User: How can an antibody grip a site that mixes acidic side chains, an arginine, histidines and exposed loop backbone, with few hydrophobic patches? The target is a putative Se/S carrier protein-like domain-containing protein from Slackia heliotrinireducens.

Target sequence: MKLFKRSEGTKETLFVTFDTTTDALSFKAHAQSLGLEGKLGMIPRSLSADCGMAWEEPDRNEERLVEAIRSEGEGCHGPHRI

Starting antibody Fv: VH: QVQLQESGPGLVAPSQSLSITCTVSGFSLTSRRVNWVRQPPGKGLEWLGMIDKGGSTTYNSALKSRLSISKDNSKSQVFLKMNSLHTDDTARYYCARIVAGAFLYWGQGTTLTVSS VL: DIVLTQSPASLSASVGETVTITCRASGNLNGSVAWYQQKQGKSPQLLVYSASYLADGVPSRFSGSGSGTQYSLKINSLQPEDFGSYYCQHYKNLRTTFGGGTKLEIK

Model: Polar groups give up water on binding, so they need well-placed partners in return. All structures and outcomes here are computer predictions, not measurements. Numbering runs sequentially along each chain, and each mutant is built on and compared with the incumbent, the best design so far.

User: What happens with heavy-chain Arg32Gly/Arg33Gln and light-chain Tyr53His?

Model: Arg32 forms a salt bridge with target Glu72, and Arg33 with target Asp23 and Glu74. Tyr53 hydrogen-bonds to target Glu62 and rests against Val66 and Pro79. The mutant scores far below the starting design. No reliable pose emerges, so its contacts are unknown, though removing positive charge opposite acidic residues is a plausible cost.

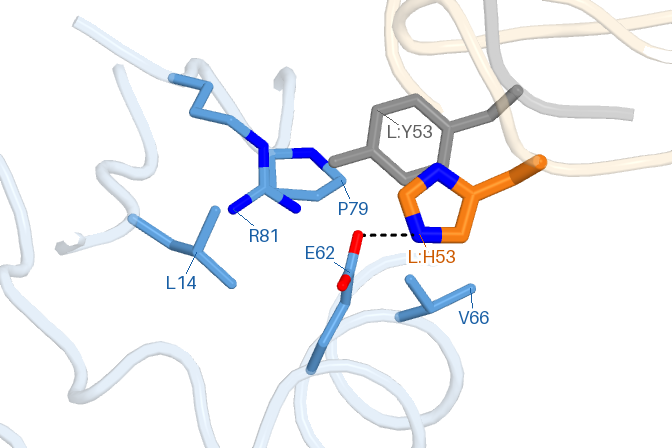
Light-chain Tyr53His near target Glu62, Val66 and Pro79, with the old side chain gray, the new one orange and target residues blue. Dashes in these pictures mark polar contacts in a single prediction; the text counts only contacts that most of the models share.

User: And light-chain Ser32Thr/Ala55Glu?

Model: Ser32 hydrogen-bonds to target His77, while Ala55 has no lasting contact. The pair is predicted to strengthen binding and becomes the incumbent. Thr32 lies against His77, and Glu55 takes over the salt bridge to target Arg70 from light-chain Asp56. Light-chain Asn30 also gains a backbone hydrogen bond to target His80. A better-placed carboxylate may help, but either substitution could be responsible.

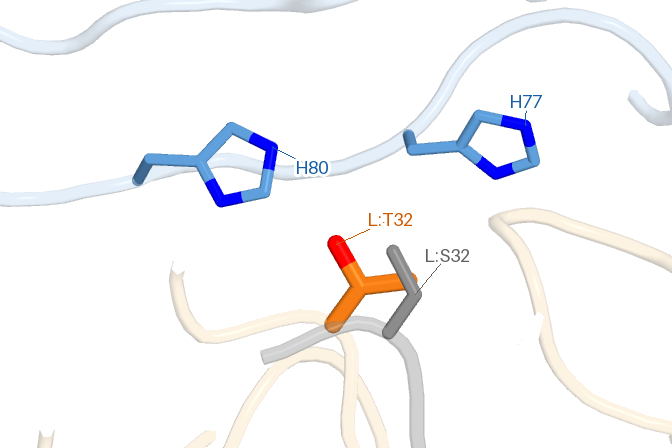
Light-chain Ser32Thr beside target His77 and His80.

User: What about heavy-chain Ile98Thr with light-chain Thr32Tyr/Thr96Gly?

Model: Ile98 grazes target Glu74, Thr32 leans on target His77, and Thr96 has no steady partner. This mutant is predicted to bind more tightly, so all three substitutions carry forward. Tyr32 hydrogen-bonds to target Thr17 and contacts His77 and His80, while Thr98 and Gly96 make no persistent contact. The ring's wider reach may offset the salt bridges lost by heavy-chain Arg33 to target Asp23 and heavy-chain Lys53 to target Glu74.

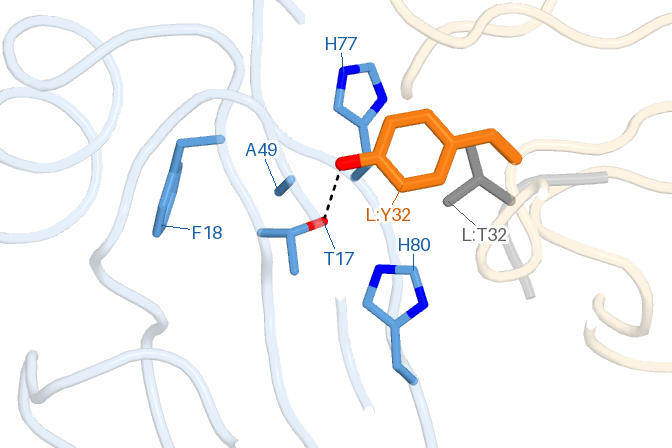
Light-chain Thr32Tyr among target Thr17, His77 and His80.

User: How does heavy-chain Arg32Lys with light-chain Tyr32His fare?

Model: Arg32 now hydrogen-bonds to the backbone of target Ser71 and Glu72, and Tyr32 spans target Thr17, His77 and His80. The combination scores below the incumbent. His32 keeps the tyrosine's partners, but Lys32 only brushes the target. That suggests charge alone cannot replace arginine's broad hydrogen-bonding group, although the histidine may contribute to the drop.

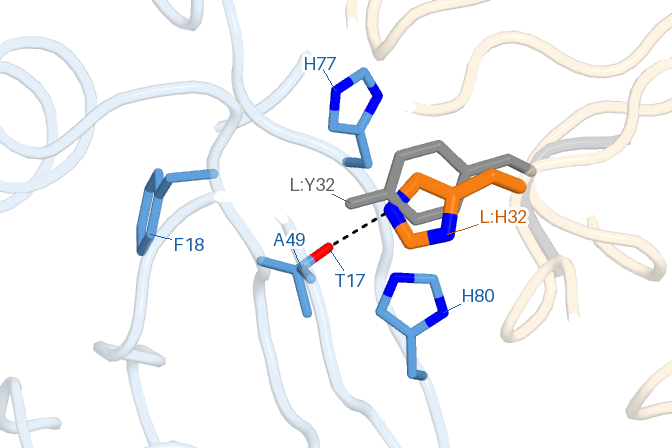
Light-chain Tyr32His near target Thr17, His77 and His80.

User: What follows from light-chain Tyr32Ile/Leu94Arg?

Model: Tyr32 has those same contacts, and Leu94 sits against target Asp19. Together the substitutions are predicted to be helpful, giving a new incumbent. Ile32 retains only His77, and Arg94 makes just glancing contact with Asp19. Elsewhere in the light chain, Ser50 regains a hydrogen bond to the backbone of target Gly78, Lys92 meets His77, and the Asn93 backbone bonds to Asp19. Some heavy-chain contacts disappear, but a smaller residue at 32 may let the light-chain loops settle better.

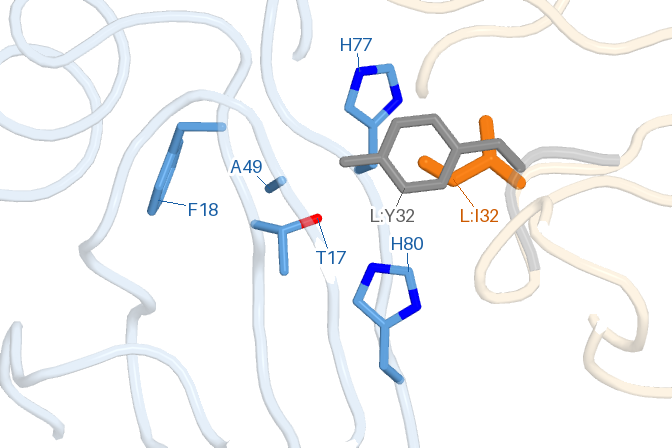
Light-chain Tyr32Ile beside target Thr17, His77 and His80.

User: Take heavy-chain Leu104Asn with light-chain Asn30Gln/Tyr49Leu.

Model: Leu104 skims target Arg70, and framework Tyr49 skims target Val66 and Arg70. Asn30 hydrogen-bonds with target Ser48 and His80. The set is predicted to weaken binding sharply. Gln30 keeps those partners and adds target Leu47, but Asn104 loses touch and Leu49 hardly reaches Arg70. The pose shifts, and light-chain Ser50 loses contacts with target Gly78 and Pro79. Perhaps the lightly touching residues help position their neighbors.

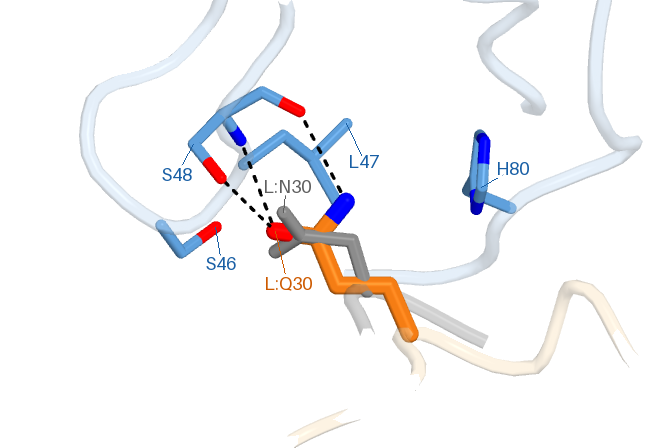
Light-chain Asn30Gln near target Leu47, Ser48 and His80.

User: And heavy-chain Arg32Tyr with light-chain Tyr53Phe?

Model: Arg32 bonds to the backbone of target Ser71 and lies along Glu74, while Tyr53 hydrogen-bonds to target Glu62. The mutant is predicted to bind much more weakly. Heavy-chain Tyr32 merely rests on target Gly73, and neighboring Arg33 loses its backbone hydrogen bond to Glu74. Phe53 contacts target Glu62, Pro79 and Arg81 but has no hydroxyl to offer. Lost polar anchoring on either chain could explain the fall.

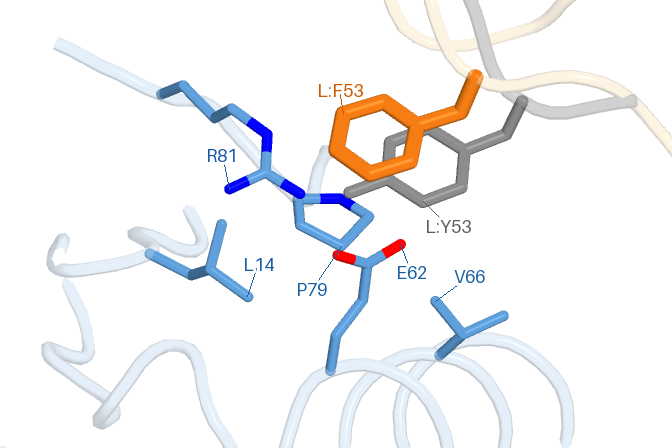
Light-chain Tyr53Phe among target Glu62, Pro79 and Arg81.

User: What does light-chain Tyr49Gly/Ser50Asp do?

Model: Tyr49 lightly touches target Val66 and Arg70, and Ser50 hydrogen-bonds to the backbone of target Gly78 and Pro79. This pair lands far below the incumbent. Gly49 makes no steady contact, Asp50 bonds to target His77 and Gly78, and the pose moves, breaking the bond from light-chain Tyr53 to target Glu62. Removing the ring at 49 may deprive the adjoining loop of support.

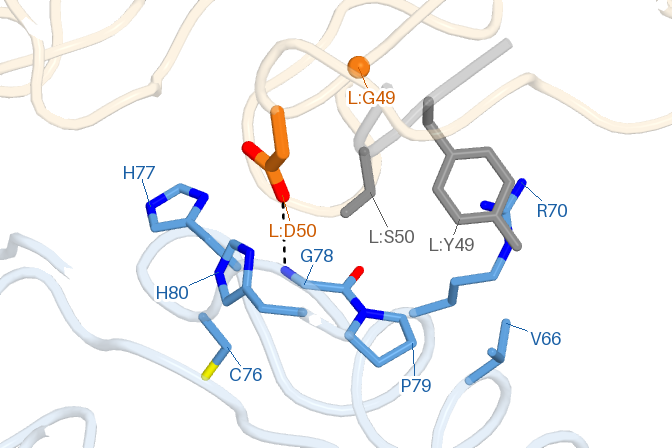
Light-chain Tyr49Gly/Ser50Asp near target Val66, Arg70, His77 and Gly78.

User: How about heavy-chain Arg32His with light-chain Tyr53Ser?

Model: Arg32 engages target Ser71 and Glu74, and Tyr53 covers target Glu62, Val66 and Pro79. The change is predicted to be very harmful. His32 scarcely meets Glu74, Ser53 has no stable contact, and a shifted pose brings heavy-chain Asp52 near the like charge of Glu74. A hydroxyl at 53 probably needs the ring's reach to be useful.

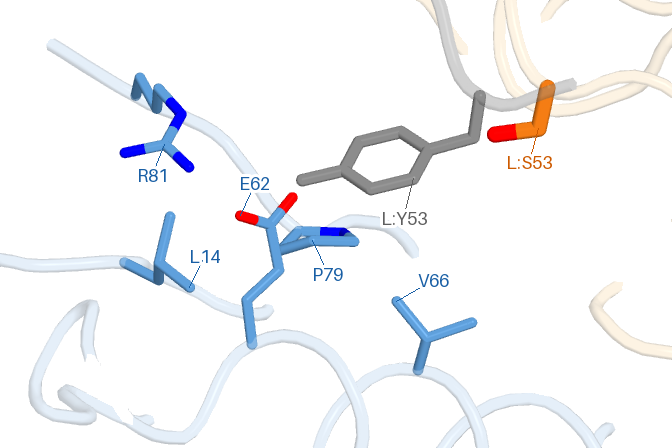
Light-chain Tyr53Ser near target Glu62, Val66 and Pro79.

User: Consider heavy-chain Gly101Glu with light-chain Ile32Leu/Ser50Leu.

Model: Gly101 just brushes target Gly73, Ile32 contacts target His77, and Ser50 bonds to the backbone of target Gly78 and Pro79. Binding is predicted to weaken greatly. Glu101 reaches target Gly75 and His77 but sits close to acidic Asp19. Leu32 keeps His77, while Leu50 touches Gly78 without hydrogen bonding. Charge repulsion and unpartnered backbone groups are both plausible penalties.

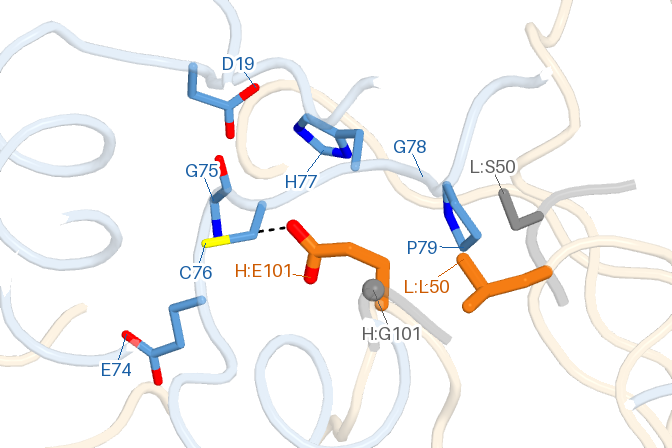
Heavy-chain Gly101Glu and light-chain Ser50Leu near target Asp19, Gly75, His77 and Gly78.

User: What comes of light-chain Tyr53Phe/Asn93Lys?

Model: Tyr53 hydrogen-bonds to target Glu62, and Asn93 to target Asp50 and, through its backbone, Asp19. The mutant scores far below the incumbent. Phe53 lies against target Leu14, Glu62, Pro79 and Arg81 without the hydrogen bond. Lys93 forms a salt bridge with Asp50 but loses Asp19. An added ion pair apparently does not repay the lost hydrogen bonds.

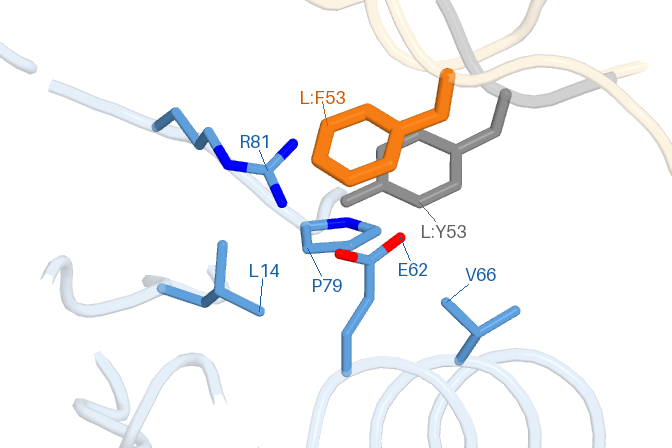
Light-chain Tyr53Phe beside target Leu14, Glu62, Pro79 and Arg81.

User: And heavy-chain Arg33Lys with light-chain Ser50Leu/Arg94Tyr?

Model: Arg33 holds target Glu74 by salt bridge and backbone hydrogen bond, Ser50 bonds to target Gly78 and Pro79, and Arg94 grazes target Asp19. Much weaker binding is predicted. The complex has no dependable pose, so contacts cannot explain the result, though leucine again removes the hydroxyl at 50.

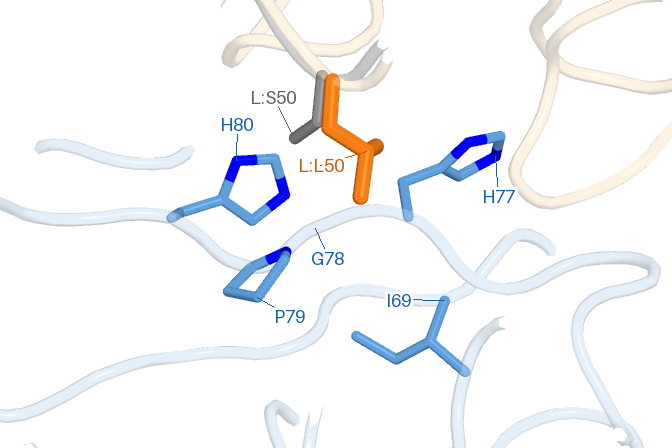
Light-chain Ser50Leu, laid onto the incumbent's pose, near target Gly78 and Pro79.

User: What about heavy-chain Arg33Ile/Thr98Trp?

Model: Arg33 pairs with target Glu74, which Thr98 only just reaches. These substitutions are predicted to be strongly harmful. Ile33 touches Glu74 without balancing its charge, Trp98 spreads over target Gly73 through Cys76, and heavy-chain Asp52 ends up near Glu74. Covering a carboxylate with hydrophobic groups probably costs more than the extra surface returns.

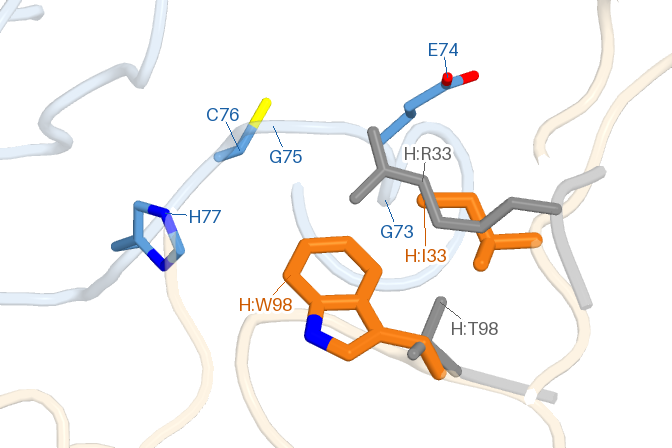
Heavy-chain Arg33Ile/Thr98Trp along target Gly73, Glu74, Gly75 and Cys76.

User: How does heavy-chain Thr98Val/Val99Asn compare?

Model: Thr98 is at the fringe of target Glu74, and Val99 rests on target Arg70. The pair scores far below the incumbent. Val98 now contacts Glu74, while Asn99 stays against Arg70 and hydrogen-bonds to its backbone. Contacts are gained, so they do not explain the drop.

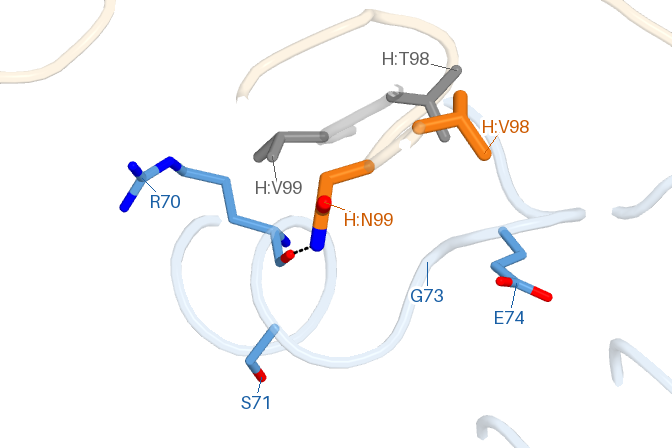
Heavy-chain Thr98Val/Val99Asn beside target Arg70 and Glu74.

User: And light-chain Glu55Ala/Asn93Lys?

Model: Glu55 forms a salt bridge with target Arg70, and Asn93 hydrogen-bonds to target Asp19 and Asp50. This mutant is predicted to bind far more weakly. Ala55 loses contact, and light-chain Asp56 resumes pairing with Arg70. Lys93 keeps Asp19 and forms a salt bridge with Asp50. Asp56 may be a poorer partner than Glu55, or lysine may fit badly at 93.

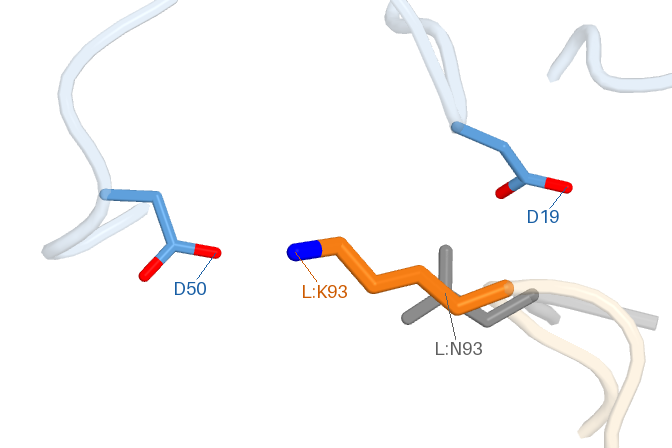
Light-chain Asn93Lys beside target Asp19 and Asp50.

User: Which design comes out best overall?

Model: The one carrying heavy-chain Ile98Thr and light-chain Ser32Ile/Ala55Glu/Leu94Arg/Thr96Gly. It scores far above the start, with a confidently predicted interface.

Final sequence: VH: QVQLQESGPGLVAPSQSLSITCTVSGFSLTSRRVNWVRQPPGKGLEWLGMIDKGGSTTYNSALKSRLSISKDNSKSQVFLKMNSLHTDDTARYYCARTVAGAFLYWGQGTTLTVSS VL: DIVLTQSPASLSASVGETVTITCRASGNLNGIVAWYQQKQGKSPQLLVYSASYLEDGVPSRFSGSGSGTQYSLKINSLQPEDFGSYYCQHYKNRRGTFGGGTKLEIK

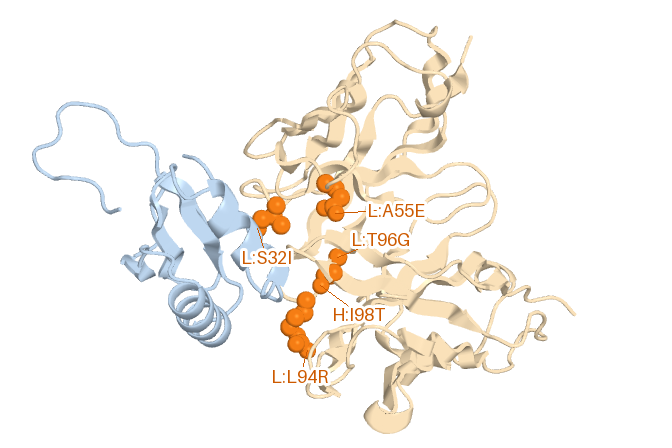
The whole final complex, with the target pale blue, the binder pale orange and side chains that differ from the start as orange spheres.

User: What does this target want from a binder?

Model: Substitutions always come in groups here, so preferences at single positions are inferences. On the heavy chain, the predictions favor arginines at 32 and 33 facing target Ser71 and Glu74, and small nonpolar Val99 and Ala100 against target Arg70.

On the light chain, they favor glutamate at 55 for target Arg70, and tyrosine at 53, whose hydroxyl reaches target Glu62 while its ring covers Val66 and Pro79. Short polar side chains suit the target's loops: Ser50 for the Gly78 and Pro79 backbone, Asn30 for Ser48 and His80, and Asn93 for Asp19 and Asp50. Light-chain Ile32 and Lys92 sit against target His77, with position 32 accepting several shapes.

The predictions disfavor adding acid near target Asp19, surrounding target Glu74 with hydrophobic bulk, shrinking light-chain Tyr49, and trading well-placed hydrogen bonds for extra surface or charge.